User: One glutamate on a helix of my target forms salt bridges with arginines of an antibody Fv. The target is coenzyme PQQ synthesis protein D (PqqD) from Bacillales.

Target: MNILGADIIMKQFIRKSDYETTHSDDELIVLNTDESTVTKLNEQGGYCWSLLGEVQTVESLSKAIQQKYGSDTINKKSNIEVFLLKLMEYGLIKNVV

Starting Fv: VH: EVQLQQSGPELVKPGASVKMSCKASGYQFRGRAPHWVKQKPGQGLEWIGFIRPYIEYVKYNEKFKGKATLTSDKSSSTAYMELSSLTSKDSAVYYCARGYLGGFDMGYWGQGTTLTVSS VL: DVLMTQTPLSLPVSLGDQASISCRSSQSLELFVFLYSIEWYLQKPGQSPKLLIYKESPRASGVPDRFSGSGSGTDFTLKISRVEAEDLGVYYCFQDLPFPQTFGGGTKLEIK

The two are predicted to dock like this:
């Protein structure tokens, strides 16, 4: 048994479907018609959402965020991890092995 | 309709380990992460961590890393928490909980497992 | 870590009063989403916590409409329009992003 375990940083994620989206003011609204839920993303969340059209990891998203917005303690890998887990709980993304 | 049944109270000696359980029944949404929360007598709530069984992922509050070990058995819908190297500071009620809609909005709570660590 | 500061620590009321409980975070909770990742729980003596409000303002199933949540940035409020005896207990706010997740210290709603 591997006691070190895999962190979410090694797992791969992608949008579960091409859900309908719309912009309202400064937010991106994602409609999950399968679960009848609405998720509102700010600019950073919307950027991550756009990247999740292709397979991403915590590492690849972290690098993309750093390149676009610069270094920021708010965009730490731990926060990206929780954001991705929340998107999974909302049914918006899936884990790819 | 979802119910979380936790294992019974534990009385253990310092230095021992204990493993407590949390069994879900009723309808369950796949992917809901079991969380664990500590409450010392007469005190507030402290988040320990959560586990997502189907992607085999565990995330701990750093304060509990090395103290708590979270596992699950998908076939029985049961989550487990093991606490190691017990001291009197570990005496508390421990709750399991599961998400309501977003996984971190803990809408379903177990009844709590009381742990008493005494010599 | 995000510190969640609740005020007041104790809130004595008469039945039928309005009540307001404040929760302030040590940093902005505006990460990736506009529906802030804050929840409110009520814990009655001898019972497990119960979810009242999730994502800042929507009520969990079975929660009376006299409960409302609001806020933005670092300041969040739970309001009870007409306190009933069943509302007495300790209220906790909880933030679930940023990591690690943290609870507020609690506000005890009790009879004058």

How should I read the results?

Reply: Structures and binding outcomes alike come from computation, with nothing measured. Numbering is sequential along each chain. H: and L: mark the heavy and light chains, and unprefixed residues, such as that glutamate, Glu89, are the target's. Each variant is compared with the baseline, the best design so far.

User: L:Leu97 packs on Asn79, Val82 and Lys86. Before I order L:L97E, does it hurt binding?

Reply: No, it is predicted to help, and becomes the baseline. The glutamate only grazes those residues, so its own contacts don't explain the gain. Elsewhere, H:Ala33 and H:Gly103 gain backbone hydrogen bonds to Glu89, while H:Arg52 loses its salt bridge there.

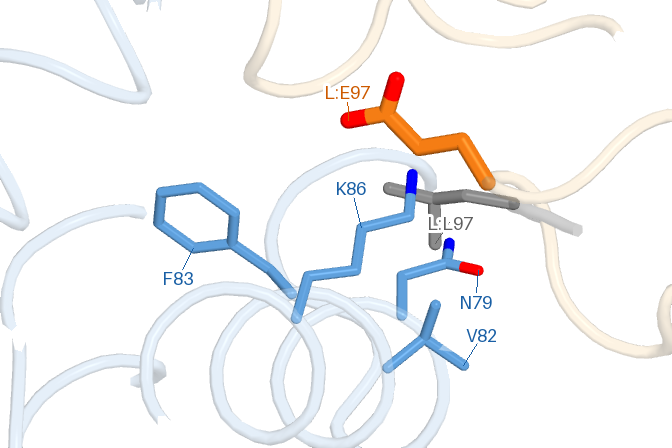
L:L97E beside Asn79, Val82 and Lys86, with the old side chain gray, the new one orange and target residues blue. Each close-up shows one of several predicted models, with close polar atoms joined by dashes; the description keeps to bonds found in a majority of the models.

User: H:Lys59 hydrogen-bonds to Ser78 and forms a salt bridge with Glu81. If we make H:K59V, do we lose affinity?

Reply: Yes, predicted affinity falls sharply. Valine merely brushes Leu85. Short and uncharged, it cannot pair with Glu81, which probably explains the loss.

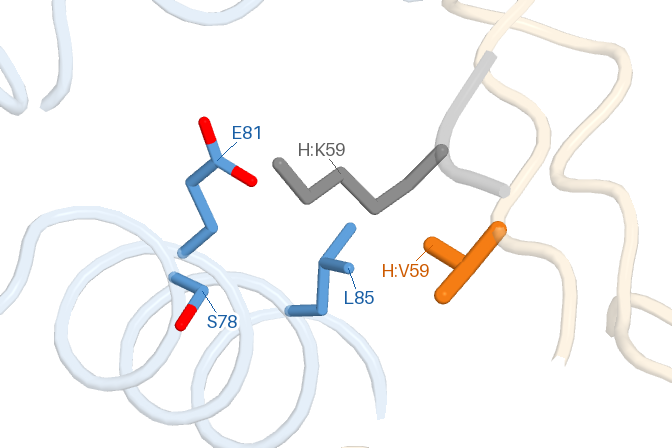
H:K59V with Ser78, Glu81 and Leu85.

User: Categorise L:E30Q, L:F32M, L:F34Q and L:D96Y together. L:Glu30 grazes Asn42. L:Phe32 nestles among Cys48, Ile65, Ile80 and Phe83, L:Phe34 pairs backbones with Lys40, and L:Asp96 forms a salt bridge with Lys86.

Reply: Strongly affinity-reducing, by prediction. No reliable binding pose emerges. Losing a well-enclosed ring and a charge pair could both matter, but neither is tested alone.

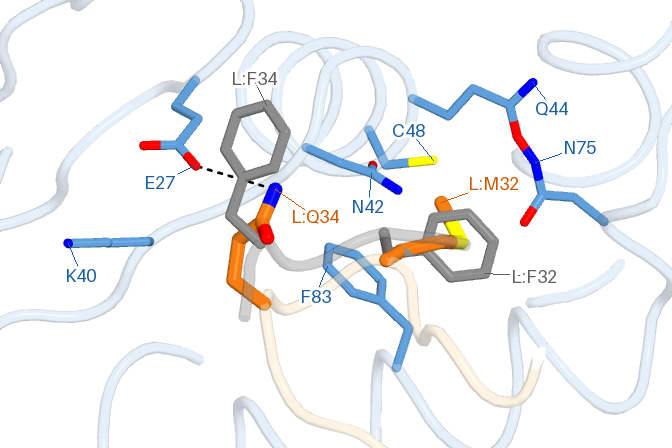
L:F32M and L:F34Q with Lys40, Asn42, Cys48 and Phe83.

User: Does combining L:V33L, L:F34A, L:L35Y and L:F99Y hurt binding? L:Val33 touches Phe83, and L:Phe34 lies against Glu27, Lys40 and Asn42. L:Leu35 has no stable contact, and L:Phe99 meets Ser78, Asn79 and Val82.

Reply: No, modelled binding improves, and all four carry forward. L:Leu33 stays on Phe83, L:Tyr35 hydrogen-bonds to Tyr90, and L:Tyr99 lets go of Val82. L:Ala34 keeps the backbone bond to Lys40 and adds Leu41, suggesting that this position needs no ring. No single mutation can be credited.

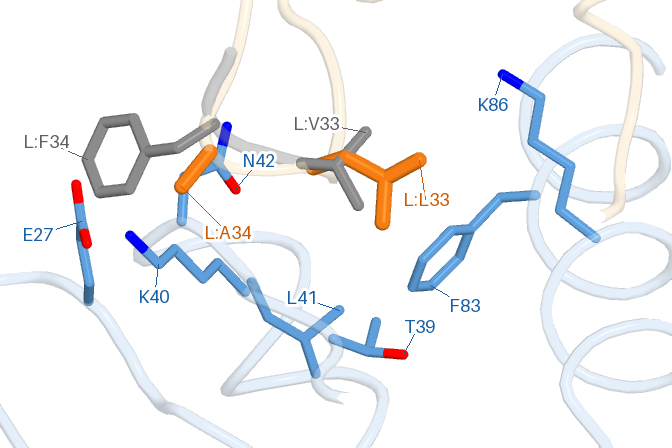
L:F34A and L:V33L with Lys40, Leu41 and Phe83.

User: Do we lose affinity with H:Y57D, H:F104L, L:L33T and L:S37D? H:Tyr57 hydrogen-bonds to Glu81, H:Phe104 covers Val82 and Lys86, L:Leu33 touches Phe83, and L:Ser37 skims Lys86.

Reply: Yes, computed affinity drops steeply. L:Asp37 gains a salt bridge with Lys86, but H:Asp57 puts negative charge near Glu81, and the packing on Val82 and Phe83 from positions H:104 and L:33 disappears. Repulsion and lost hydrophobic contact plausibly outweigh the new pair.

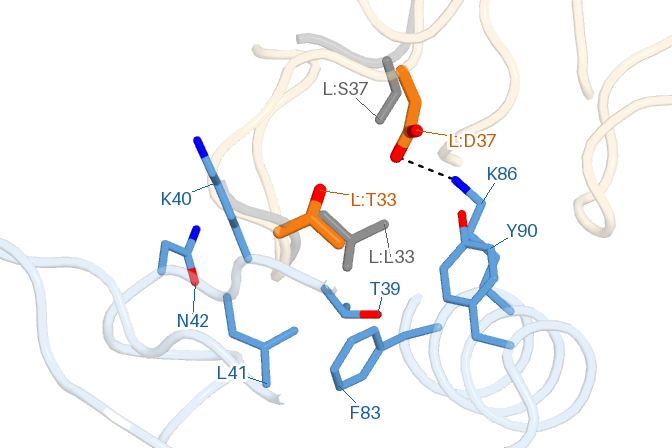
L:L33T and L:S37D with Asn42, Phe83 and Lys86.

User: Categorise H:F104Q alone, replacing that ring on Val82 and Lys86.

Reply: Affinity-reducing in the prediction. Glutamine keeps Lys86 but loses Val82, and neighbouring H:Gly103 loses its bond to Glu89. A polar amide probably suits this greasy spot less well.

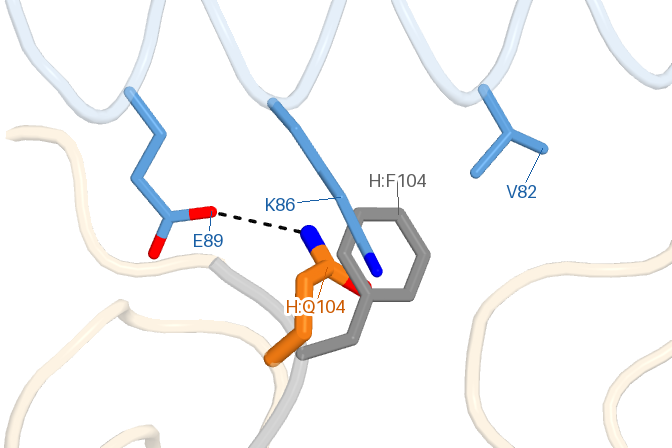
H:F104Q with Val82, Lys86 and Glu89.

User: H:Tyr57 rests on Lys11 and hydrogen-bonds to Glu81. Before I order H:Y57I, does it hurt binding?

Reply: No, it is predicted to be essentially neutral, so the baseline stays. Isoleucine packs against Ile8, Lys11 and Leu85, which may compensate for the missing hydrogen bond.

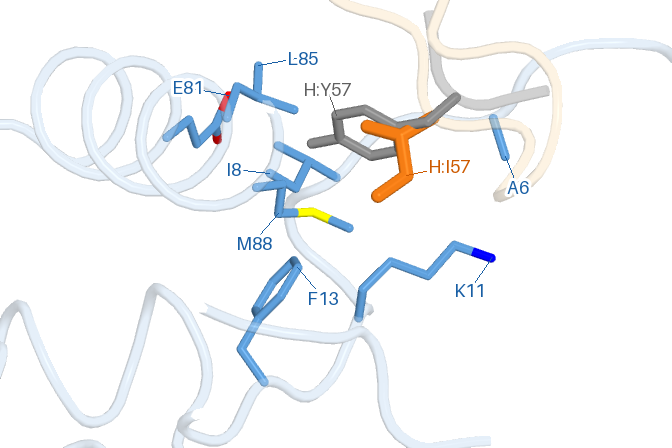
H:Y57I with Ile8, Lys11, Glu81 and Leu85.

User: If we make H:R32K, H:G102E, H:G103A and L:Y99E, do we lose affinity? H:Arg32 leans on Glu89, H:Gly102 grazes Glu89 and Tyr90, and H:Gly103 bonds to Glu89 through its backbone. L:Tyr99 contacts Ser78 and Asn79.

Reply: Yes, expected affinity falls. H:Glu102 gains a hydrogen bond to Tyr90, but H:Lys32 hardly reaches Glu89 and H:Ala103 trades the backbone bond for packing. L:Glu99 sits near the like charge of Glu81. Any of these drawbacks could contribute.

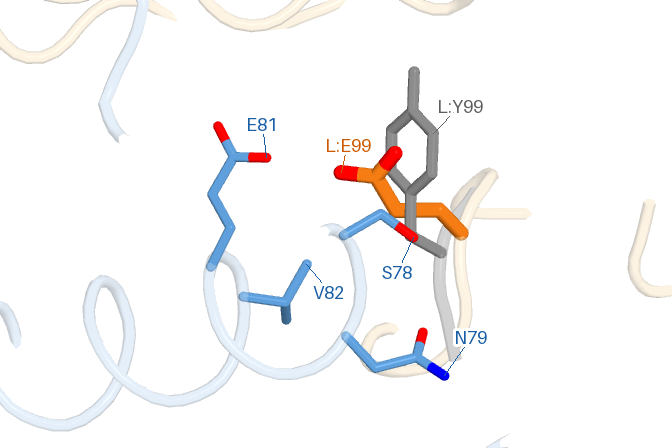
L:Y99E with Ser78, Asn79 and Glu81.

User: Categorise H:A33M, H:R52Y, H:G107A and L:L33F. H:Ala33 skims Glu89, and H:Arg52 touches Leu85 and again forms a salt bridge with Glu89. H:Gly107 has no lasting contact, and L:Leu33 touches Phe83.

Reply: Predicted affinity-enhancing, and this is the new baseline. L:Phe33 reaches Thr39, Leu41, Phe83, Lys86, Leu87 and Tyr90. H:Met33 and H:Tyr52 both pack on Leu85 and hydrogen-bond with Glu89, the tyrosine also covering Met88. H:Ala107 makes no stable contact. Broader hydrophobic burial is the likely benefit, though the credit cannot be divided.

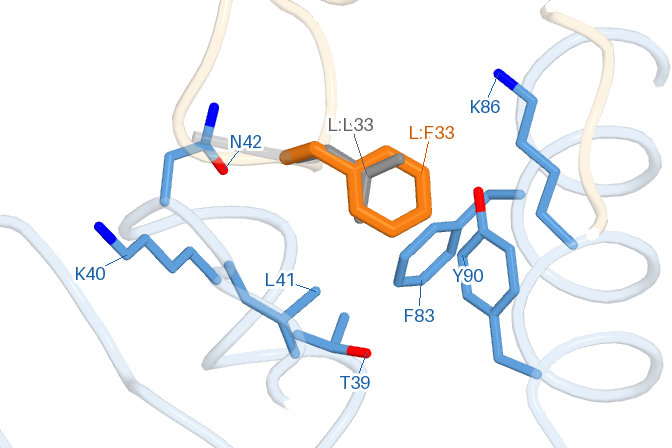
L:L33F with Leu41, Phe83, Lys86 and Tyr90.

User: Would H:Y52F, H:G102S, H:D105A and L:E30N hurt binding? H:Tyr52 bonds to the Glu89 backbone, H:Gly102 brushes Glu89 and Tyr90, H:Asp105 has no steady partner, and L:Glu30 hydrogen-bonds to Asn42.

Reply: No, modelled binding is about the same, and the baseline stands. H:Phe52 loses the bond but keeps Leu85 and Met88, L:Asn30 holds Asn42 through a backbone bond, and the others make little or no contact. The ring at H:52 may matter more than its hydroxyl.

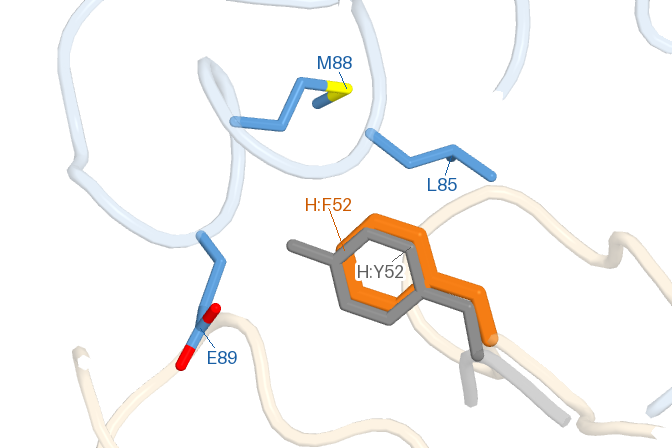
H:Y52F with Leu85, Met88 and Glu89.

User: H:Gly99 has no stable target contact. If we make H:G99I, do we lose affinity?

Reply: No, predicted affinity is kept, without a gain to carry forward. Isoleucine finds no partner either, but its loop's contacts shift. H:Phe104 leaves Val82 and Lys86 for Thr37, and H:Leu101 meets Glu89, so this loop may have more than one workable arrangement.

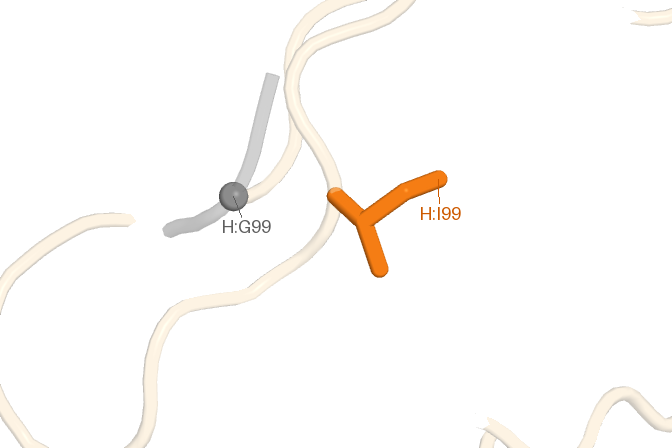
H:G99I, with no target residue near enough to draw.

User: Categorise H:L101F, H:G103T, L:F33L and L:Y35F. H:Leu101 and L:Tyr35 now only graze Tyr90, H:Gly103 bonds to Glu89, and L:Phe33 fills the pocket between Leu41 and Leu87.

Reply: Computed to be affinity-reducing. L:Leu33 keeps only Phe83 and Tyr90, and both new phenylalanines remain peripheral. H:Thr103, H:Arg32 and H:Met33 lose the hydrogen bonds to Glu89. An underfilled pocket and a looser hold on Glu89 are both plausible causes.

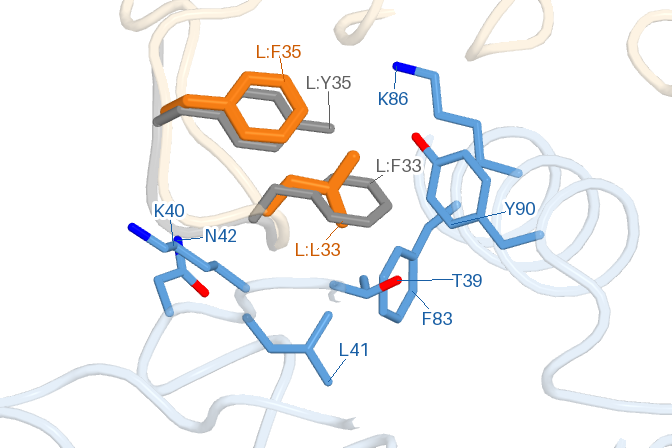
L:F33L and L:Y35F with Leu41, Phe83 and Tyr90.

User: Before I order H:Y52G, H:E56D, L:E30D and L:E97T, do they hurt binding? H:Tyr52 covers Leu85, Met88 and Glu89, and H:Glu56 lacks a steady contact. L:Glu30 bonds to Asn42, and L:Glu97 skims Asn79, Val82 and Lys86.

Reply: Yes, predicted binding suffers badly, and no dependable pose remains. Stripping the ring from H:52 is the natural suspect, though the other mutations may contribute.

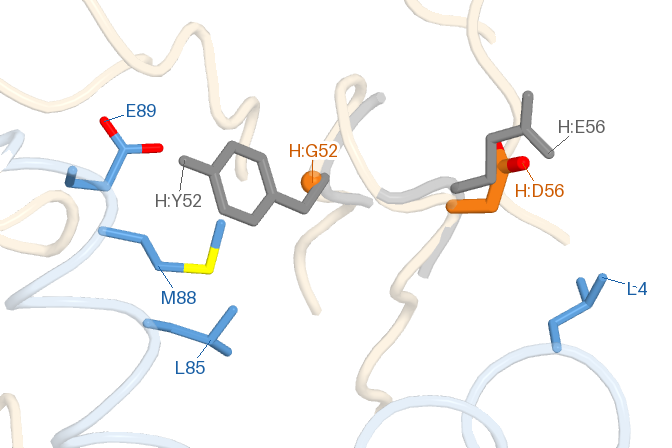
H:Y52G and H:E56D with Leu85, Met88 and Glu89.

User: Do we lose affinity with H:F50Y, H:G103Y, L:L31Y and L:Y35K? H:Phe50 touches Leu85, H:Gly103 bonds to Glu89, L:Leu31 contacts Asn42 and Asn79, and L:Tyr35 brushes Lys40 and Tyr90.

Reply: Yes, modelled affinity falls a long way. H:Tyr50 and L:Tyr31 keep the old contacts, while L:Lys35 has no stable one. H:Tyr103 packs on Tyr90 and gives up Glu89, and H:Tyr52 loses its bond there too. Bulk at H:103 may disturb this region, but it isn't isolated.

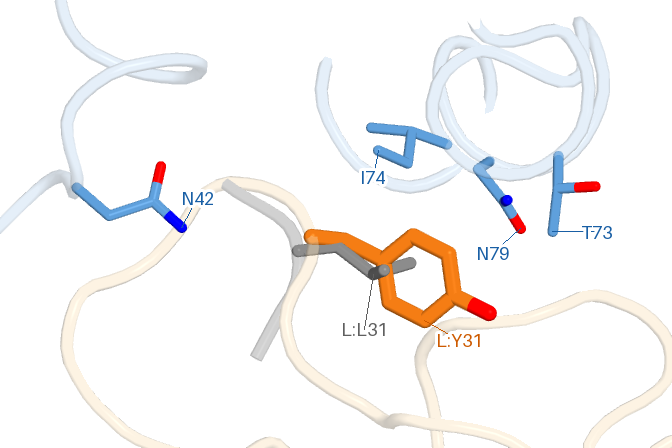
L:L31Y with Asn42, Ile74 and Asn79.

User: Categorise L:F33R, at the ring enclosed by Thr39, Leu41, Phe83, Lys86, Leu87 and Tyr90.

Reply: Strongly affinity-reducing, as predicted for this mutation alone. Arginine retains only Phe83 and Lys86 and brings positive charge close to that lysine. Lost packing and repulsion probably act together.

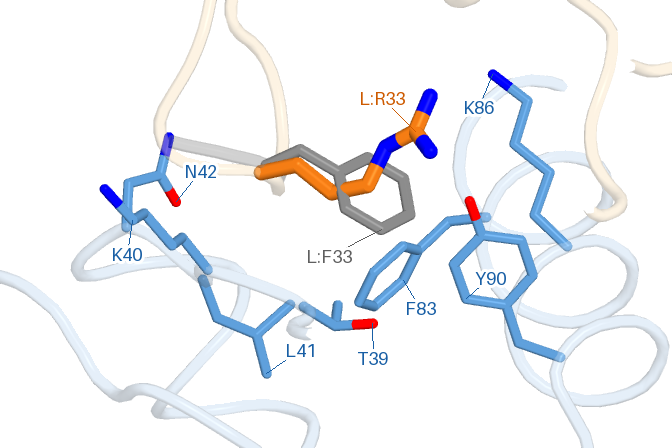
L:F33R with Leu41, Phe83, Lys86 and Tyr90.

User: H:Gly31 lightly touches Glu89. Would H:G31K hurt binding?

Reply: No, it is expected to be essentially neutral, and the baseline stays. Lysine also just grazes Glu89 and forms no salt bridge, so being near an opposite charge seems insufficient.

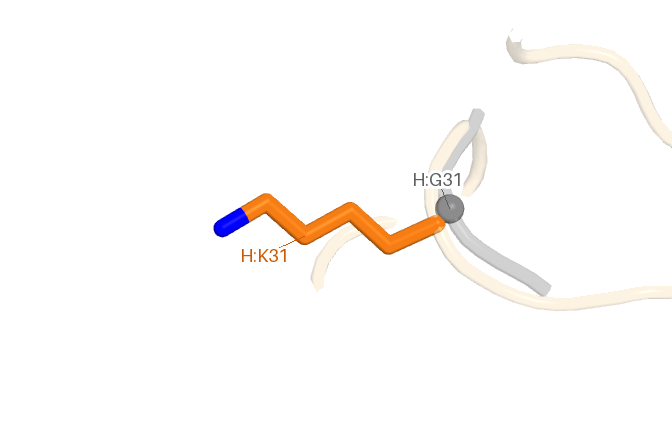
H:G31K, with no target residue close enough to show.

User: Which design comes out best overall?

Reply: The baseline carrying H:A33M, H:R52Y, H:G107A, L:V33F, L:F34A, L:L35Y, L:L97E and L:F99Y. Its predicted binding is far better than the start's, with a confidently modelled interface.

Final Fv: VH: EVQLQQSGPELVKPGASVKMSCKASGYQFRGRMPHWVKQKPGQGLEWIGFIYPYIEYVKYNEKFKGKATLTSDKSSSTAYMELSSLTSKDSAVYYCARGYLGGFDMAYWGQGTTLTVSS VL: DVLMTQTPLSLPVSLGDQASISCRSSQSLELFFAYYSIEWYLQKPGQSPKLLIYKESPRASGVPDRFSGSGSGTDFTLKISRVEAEDLGVYYCFQDEPYPQTFGGGTKLEIK

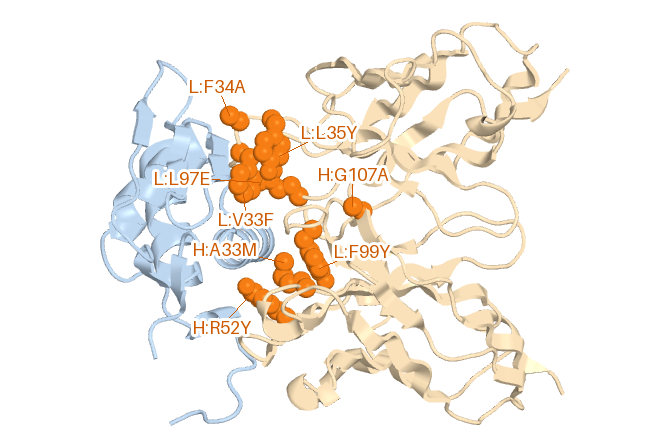
The final complex, with the target pale blue, the binder pale orange and side chains that differ from the start as orange spheres.

User: What does this target want from a binder?

Reply: The predictions favor aromatic rings on both sides of Phe83, with L:Phe32 toward Cys48 and Ile80, and L:Phe33 toward Leu41 and Tyr90. That loop also pairs backbones with Lys40 and Asn42, and alanine suffices at L:34.

Along the helix, they favor hydrophobic cover for Leu85 and Met88 from H:Met33, H:Phe50 and a ring at H:52, with tyrosine or isoleucine at H:57 and phenylalanine at H:104 near Val82. The best design pairs H:Lys59 with Glu81 and L:Asp96 with Lys86, and holds Glu89 through backbone hydrogen bonds, with glycine at H:103.

They argue most clearly against arginine at L:33, valine in place of H:Lys59, and glutamine at H:104. On the weaker evidence of combined mutations, they also disfavor acidic residues near Glu81, larger side chains at H:103, and removing the rings at H:52 or L:32.